A tryptophan on a β-strand is the most distinctive residue of this site on RsfS, a ribosomal silencing factor from an unclassified member of the Bacillota. Nearby lie other strand residues, several loops and a helical stretch with two consecutive tyrosines.

Target sequence: MVRLVIHLLVNLEKLQAELPSTHHAKLAAAAALEKKADDVVLIDMSSVSIMADYFLVCSVHTEGHARGVREAIEESMETSELKLRRREGSDSSGWVLLDWGDIVVHIFRGSEREYYDLEGLWGDAPAVKVEDTRSGDAV

The starting design was a 67-residue minibinder: VSFPRRAERILRRLEEERRSRDEERREPRRSFLLYLAYYIRRAAERRDGASSSEYSRLYRRVERLIR

Computed backbone of the complex, before any changes:
């Protein structure tokens, strides 16, 4: 309820009919949230049409967490028949880049996210924080 | 703030870290530098009003960090 994952996914269903890449961005974000990635942000890159349509940026805590998030996203994109164009970094490196063309995923651990500051690099692009409605609920 | 200026800010930080001999220094990973070079080139191809020499200078700075 407080989190907007389901609400955002429902709202993105409305918008998804406009762009195929929005559908893929929603799937990647959902996969990251399912594996409890922190601070999941989608950056709308569509105003720069010769680049990706979306960046997904998220944070993880450990190498195992990075692997879990990466594998879930890769599986979701593979099920959608997207072919990975480029992979950079490893689960132990503190930064993993997964490039499917229309969507690029960045998985950061520790302070690497602030160090590289991709969100600042693309600060003129619209961005949405995506939240898991199942996290933070009180019983 | 324009993309070239934001990219320059990140590059300046990476260049400063490369010159540091502190054990806490963060060496920019080669793959990040290649990614940054890719996006500088793509931004240059899209631009209508930004100077091509500005993008060329940014690209050369990334190349120096890659070496």
């Amino acid at each position: 309820m407080v989190r907007l994952v389901i609400h955002l996914l429902v709202n993105l269903e409305k918008l998804q009919a406009e762009l195929p890449s929005t559908h893929h961005a929603k799937l990647a974000a959902a996969a990251a949230l399912e594996k409890k990635a922190d601070d999941v942000v989608l950056i709308d890159m569509s105003s720069v049409s010769i680049m990706a349509d979306y960046f997904l940026v998220c944070s993880v805590h450990t190498e195992g967490h990075a692997r879990g998030v990466r594998e879930a996203i890769e599986e979701s994109m593979e099920t959608s028949e997207l072919k990975l164009r480029r992979r950079e970094g490893s689960d132990s490196s503190g930064w993993v880049l997964l490039d499917w063309g229309d969507i690029v995923v960045h998985i950061f651990r520790g302070s690497e996210r602030e160090y590289y500051d991709l969100e600042g690099l693309w600060g003129d692009a619209p961005a949405v924080k995506v939240e898991d409605t199942r996290s933070g609920d009180a019983v | 703030v324009s993309f070239p200026r934001r990219a320059e800010r990140i590059l300046r930080r990476l260049e400063e870290e490369r010159r540091s001999r502190d054990e806490e220094r963060r060496e920019p990973r080669r793959s990040f530098l290649l990614y940054l070079a890719y996006y500088i080139r793509r931004a240059a191809e899209r631009r209508d009003g930004a100077s091509s020499s500005e993008y060329s200078r940014l690209y050369r700075r990334v190349e120096r960090l890659i070496r």

All structures and outcomes here were computed, and none was measured at the bench. Each trial mutated the best binder so far, called the template, and was compared with it. The starting design could not be placed on the target with confidence.

## Trial 1: positions 39 and 45

Tyr39Met and Glu45Ile, made together in the binder's second helix, were predicted to be harmful. They replaced an aromatic ring with a flexible chain and an acid with a branched hydrophobic group. Neither version had a reliable placement, so contacts could not explain the result, and neither mutation could be blamed individually. The starting design remained the template.

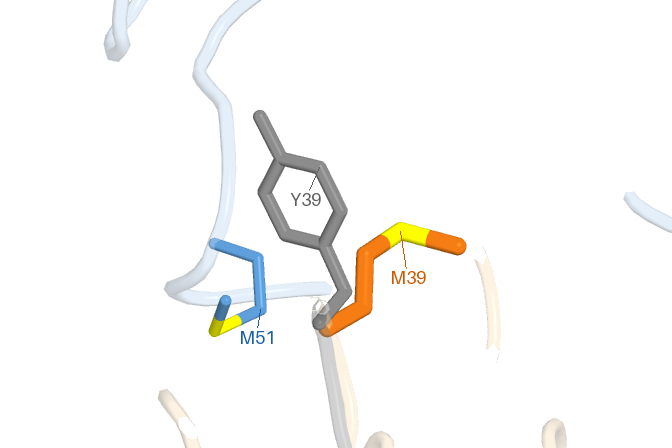
Tyr39Met near target Met51, with the old binder laid onto the new pose, the old side chain in gray, the new one in orange and target residues in blue. These views use one predicted model apiece and draw its polar contacts as dashes; the text follows the consensus of the predictions, so the two can differ.

## Trial 2: position 14

Leu14Lys, in the first helix, was inferior by the score and was dropped. The binding arrangement was still uncertain, leaving no contacts to interpret. A charge may simply have been unwelcome where a hydrophobic side chain had been.

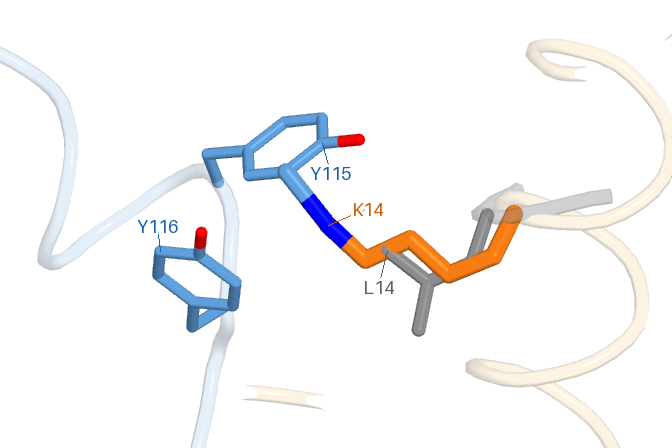
Leu14Lys with target Tyr115 and Tyr116.

## Trial 3: positions 14 and 28

Leu14Met and Pro28Ala together were predicted to strengthen binding, and both entered the template. The binder now had a well-defined position on the target. Its Met14 lay against target Tyr115 and Tyr116, while its Ala28, in the second helix, only grazed target Ser93, Trp95 and Tyr116.

Methionine is flexible enough to mould itself to aromatic rings, and replacing proline with alanine restores a backbone NH and generally favors a helix. Either effect could have mattered, but the paired change did not separate them.

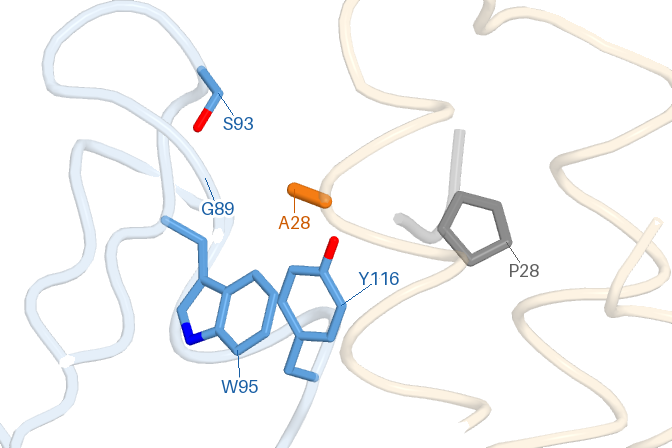
Pro28Ala with target Gly89, Ser93, Trp95 and Tyr116, the old binder laid onto the new pose.

## Trial 4: positions 32 and 38

The combination of Phe32Tyr and Tyr38His was predicted to be damaging and was discarded. In the template, these second-helix residues covered separate patches: Phe32 nestled among target Trp95, Tyr116 and Leu118, and Tyr38 rested against target Met51. The mutant could no longer be placed reliably.

An added hydroxyl may have been hard to accommodate in the hydrophobic patch, or the smaller, more polar histidine may have covered the methionine poorly. The trial could not distinguish these possibilities.

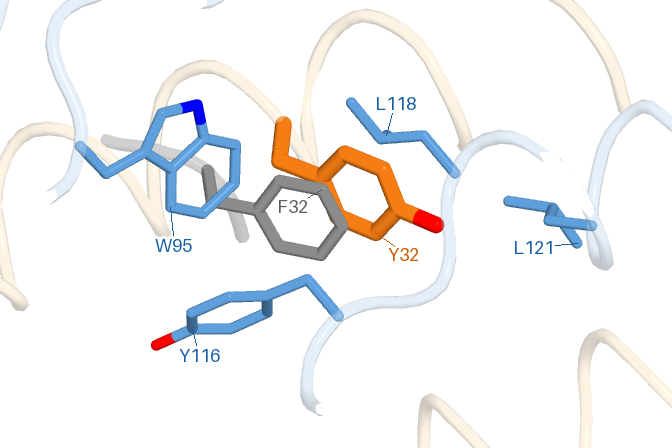
Phe32Tyr with target Trp95, Tyr116, Leu118 and Leu121.

## Trial 5: position 31

Ser31Val was predicted to be tolerated, leaving the design about level with the template. The serine, in the second helix, had donated a hydrogen bond to target Glu88 and touched target Trp95. Valine could not make that bond and instead leaned against target Arg86, Glu88 and Leu97.

Elsewhere, binder Tyr39 exchanged its contact with target Phe55 for a hydrogen bond to the backbone of target Val48, and binder Ile10 lost touch with target Asp117. The gains and losses apparently balanced, and the template kept Ser31.

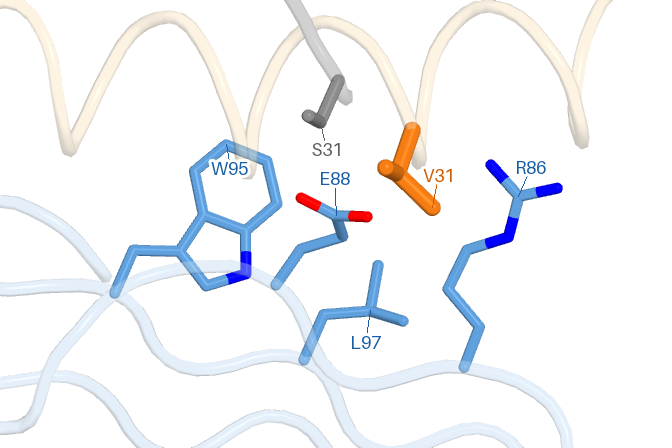
Ser31Val with target Arg86, Glu88, Trp95 and Leu97.

## Trial 6: position 20

The prediction for Ser20Pro was advantageous, and the mutation was carried forward. Position 20 sat in the loop between the first two helices, and neither serine nor proline made a lasting contact with the target, so contacts did not explain the gain. Proline restricts the backbone and may have steadied the loop in a useful shape.

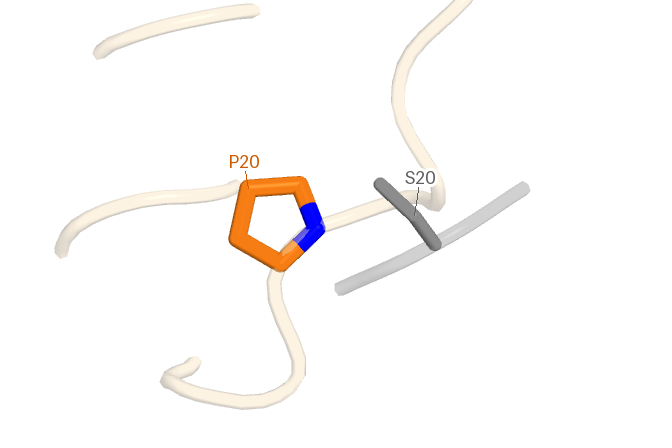
Ser20Pro, with the old binder laid onto the new pose and no target residue close enough to be drawn.

## Trial 7: position 3

Phe3Trp was predicted to weaken binding and was not kept. The phenylalanine, at the beginning of the first helix, had rested against target Leu121 and Trp122. With tryptophan, the binder's placement became uncertain. The larger indole may not have fitted where a phenyl ring did, although there was no dependable structure in which to check for a clash.

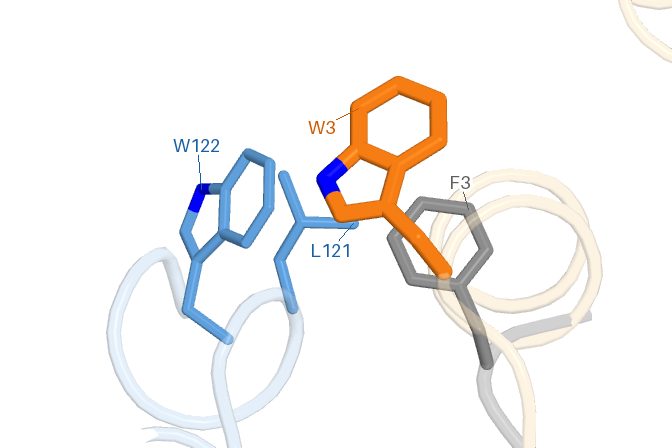
Phe3Trp with target Leu121 and Trp122.

## Trial 8: position 25

Arg25Phe was far superior by the score and became part of the template. The arginine, early in the second helix, had formed a salt bridge with target Glu112. Phenylalanine gave that up and settled against target Tyr115. Binder Arg29, one helical turn along, also gained packing and a hydrogen bond with that tyrosine, while binder Arg46 lost its packing and backbone hydrogen bond with target Val48.

A surface salt bridge competes with water and often contributes little. Enclosing Tyr115 with an aromatic ring and a neighboring arginine was probably worth much more than the interactions surrendered.

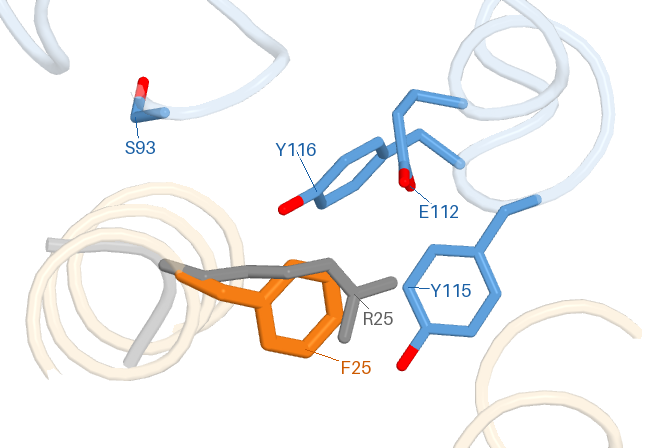
Arg25Phe with target Ser93, Glu112, Tyr115 and Tyr116.

## Trial 9: position 29

Arg29Met was predicted to be very harmful, so the arginine stayed. It had hydrogen-bonded to target Tyr115 and lain along both Tyr115 and Tyr116. Methionine still touched Tyr116 and reached target Trp95, but made no contact with Tyr115. Binder Glu17 also lost Tyr115, and binder Tyr35 moved from target Arg86 to Met51.

Arginine combines a long chain with a flat, hydrogen-bonding tip that suits aromatic neighbors. A purely hydrophobic replacement seemed unable to hold Tyr115 in the same way.

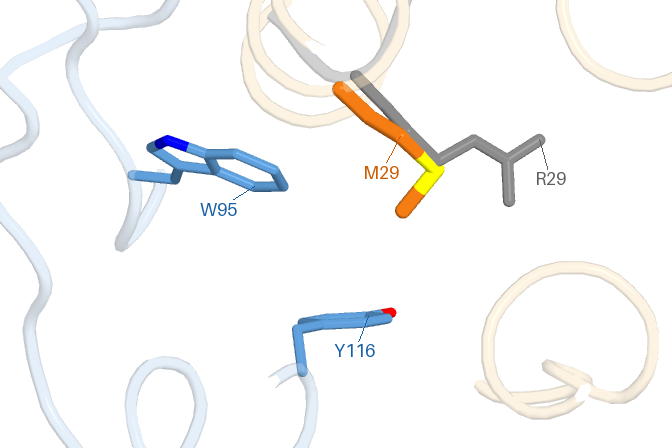
Arg29Met with target Trp95 and Tyr116, the old binder laid onto the new pose.

## Trial 10: position 35

With Tyr35Met, predicted binding weakened sharply, and the template was unchanged. The tyrosine, in the second helix, had lain over target Arg86 and Leu97. Methionine kept Leu97 and reached target Trp95, His106 and Leu118, but let go of Arg86.

Touching additional residues did not make a better design. A broad, rigid ring may have suited the arginine and leucine on these strands better than a narrow, flexible chain.

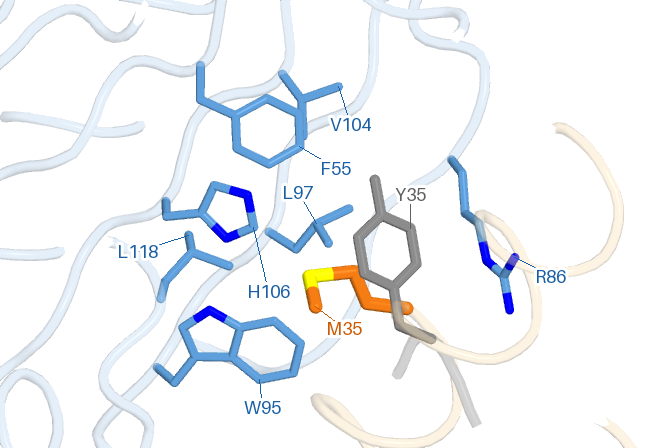
Tyr35Met with target Phe55, Arg86, Trp95, Leu97, Val104, His106 and Leu118.

## Trial 11: position 32

Phe32Met proved inferior by the score and was set aside. Phenylalanine had bridged target Trp95, Tyr116 and Leu118. Methionine retained Trp95 but otherwise turned toward target Glu88 and Leu97, and the whole binder shifted. Its Ile10 moved from target Asp117 to Tyr116 and Leu118, its Arg13 picked up Tyr116, and its Met14 and Glu17 both lost Tyr115.

The phenyl ring probably helped fix the binder's position by filling this patch. Together with the earlier, less conclusive tyrosine variant, this suggested a preference for a side chain that was both aromatic and nonpolar.

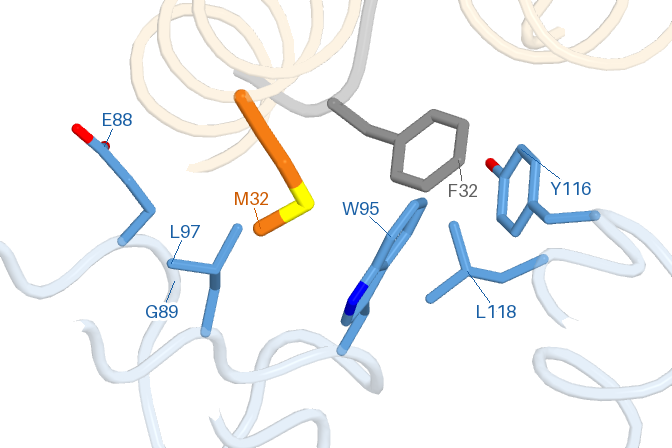
Phe32Met with target Glu88, Gly89, Trp95, Leu97, Tyr116 and Leu118.

## Trial 12: position 29

Arg29Gln was predicted to be severely damaging and was rejected. Glutamine preserved a hydrogen bond to target Tyr115 but lost the arginine's packing against Tyr115 and Tyr116. A hydrogen bond alone therefore seemed insufficient. Both glutamine and methionine had failed to lie against Tyr115, pointing to arginine's reach and flat end as the useful features.

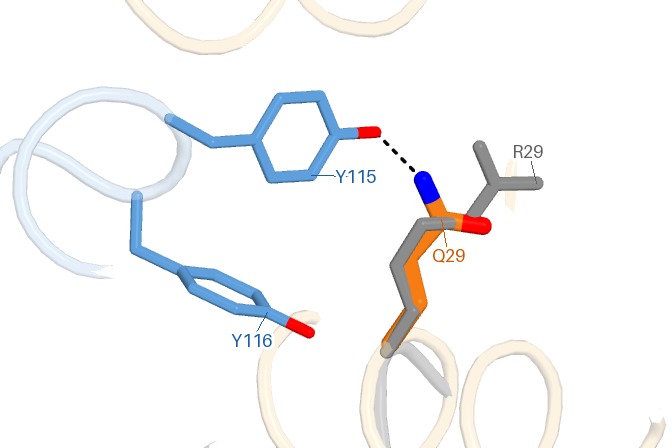
Arg29Gln with target Tyr115 and Tyr116.

## Trial 13: positions 29 and 31

Combining Arg29Met with Ser31Val gave a design far inferior by the score, and neither was adopted. Met29 touched only target Trp95, abandoning both tyrosines. Val31 again traded the hydrogen bond to target Glu88 for packing against Arg86, Glu88 and Leu97.

Binder Glu24 lost its hydrogen bond to target Ser92, Phe25 lost target Tyr115, and Phe32 lost target Tyr116. A new salt bridge between binder Arg9 and target Asp117 did not compensate. Arg29Met was the likely main cause, since it had fared similarly alone, whereas Ser31Val had been neutral on an earlier template.

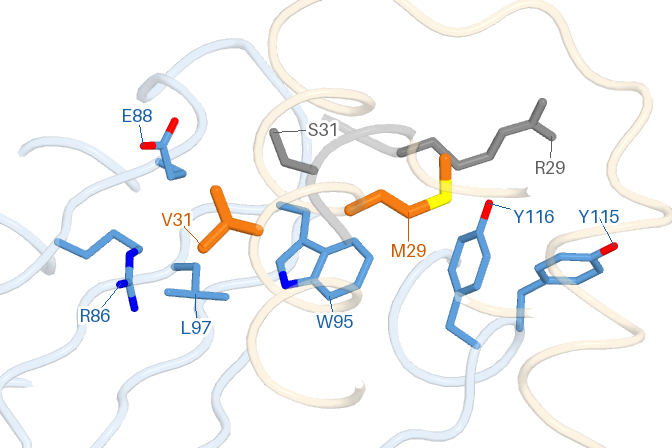
Arg29Met and Ser31Val with target Arg86, Glu88, Trp95, Leu97, Tyr115 and Tyr116.

## Trial 14: position 28

Ala28Met was predicted to weaken binding greatly, so alanine was retained. Its methyl group had only brushed target Gly89, Ser93, Trp95 and Tyr116, whereas methionine pressed against Glu88, Gly89 and Trp95. Binder Arg29 lost its hydrogen bond to target Tyr115, Ser31 lost target Trp95, and Tyr35 moved from target Arg86 to Phe55.

Alanine's light contact was apparently no sign of spare room. The longer side chain probably nudged the second helix away from its better interactions.

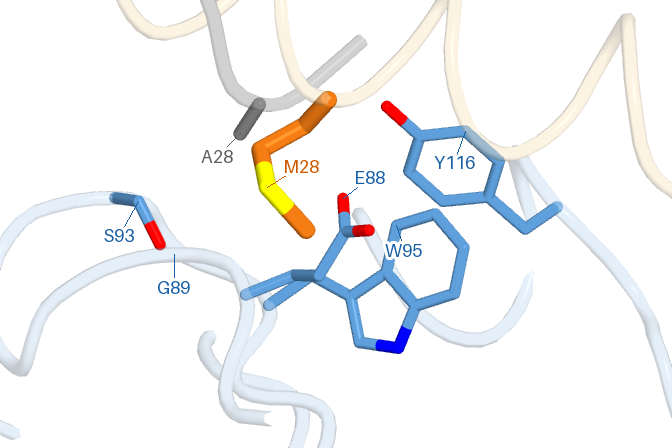
Ala28Met with target Glu88, Gly89, Ser93, Trp95 and Tyr116.

## Trial 15: position 10

The prediction marked Ile10Thr as strongly harmful, and it was left out. Isoleucine, in the first helix, had fitted against target Asp117 and Leu121. Threonine merely skimmed those residues and the two tyrosines, and binder Leu36 also lost Leu121.

New contacts of binder Arg6 with target Asp124 and binder Tyr35 with target Phe55, plus a backbone hydrogen bond between binder Arg29 and target Tyr116, did not offset this. Threonine is branched like isoleucine but smaller and polar, so it probably left Leu121 poorly covered.

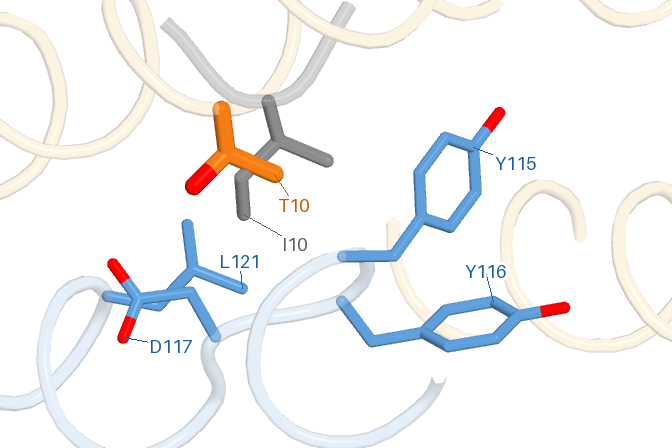
Ile10Thr with target Tyr115, Tyr116, Asp117 and Leu121.

## Trial 16: position 28

Ala28Ser was predicted to be highly damaging and was not carried forward. Serine grazed target Ser93, Trp95 and Tyr116 much as alanine had, but no longer Gly89. Binder Arg29 lost its packing against target Tyr115 while gaining a backbone hydrogen bond with Tyr116, and binder Tyr35 gained contact with target His106.

The contacts at position 28 hardly explained so large a drop. Serine favors helices less than alanine and brings a hydroxyl that needs a partner. Like methionine, it may have acted by disturbing the neighboring Arg29.

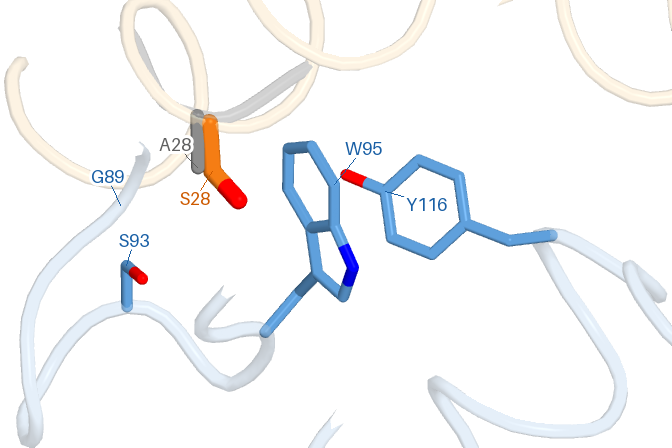
Ala28Ser with target Gly89, Ser93, Trp95 and Tyr116.

## What the target wanted

The best design was the template established in trial 8, carrying Leu14Met, Ser20Pro, Arg25Phe and Pro28Ala. It was far superior to the start by the score, with a confidently predicted interface.

Final sequence: VSFPRRAERILRRMEEERRPRDEEFREARRSFLLYLAYYIRRAAERRDGASSSEYSRLYRRVERLIR

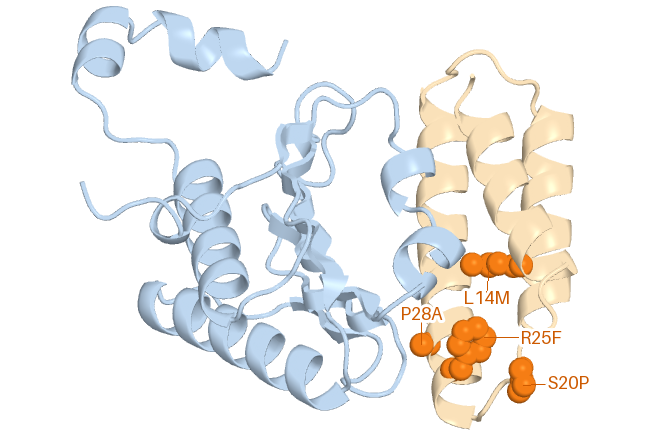
The final complex, with the target in pale blue, the binder in pale orange and the side chains that differ from the start as orange spheres.

The predictions favored surrounding target Tyr115, above all with an aromatic ring at binder position 25 and arginine at 29. Binder Met14, Glu17 and Arg13 completed that cluster, with Arg13 hydrogen-bonding to the tyrosine's backbone. Phe32 suited the patch formed by target Trp95, Tyr116 and Leu118, and Tyr35 suited target Arg86 and Leu97. Target Leu121 was best served by hydrophobic partners of the existing size, Phe3 and Ile10, alongside Leu36. Position 28 favored small, nonpolar alanine, loop position 20 favored proline, and position 31 accepted serine or valine.

Other modelled contacts were never tested in isolation. Binder Arg6 bound the backbone of target Gly120 and Leu121 and paired with Asp124, Glu24 hydrogen-bonded to target Ser92, and Tyr38 and Tyr39 covered target Met51 and Trp122, respectively.

The predictions argued against extra bulk at binder positions 3 and 28, polar replacements at 10, 14 and 28, methionine in place of the rings at 32 and 35, and shorter, uncharged substitutes for Arg29. New contacts elsewhere did not pay for loosening the hold on target Tyr115.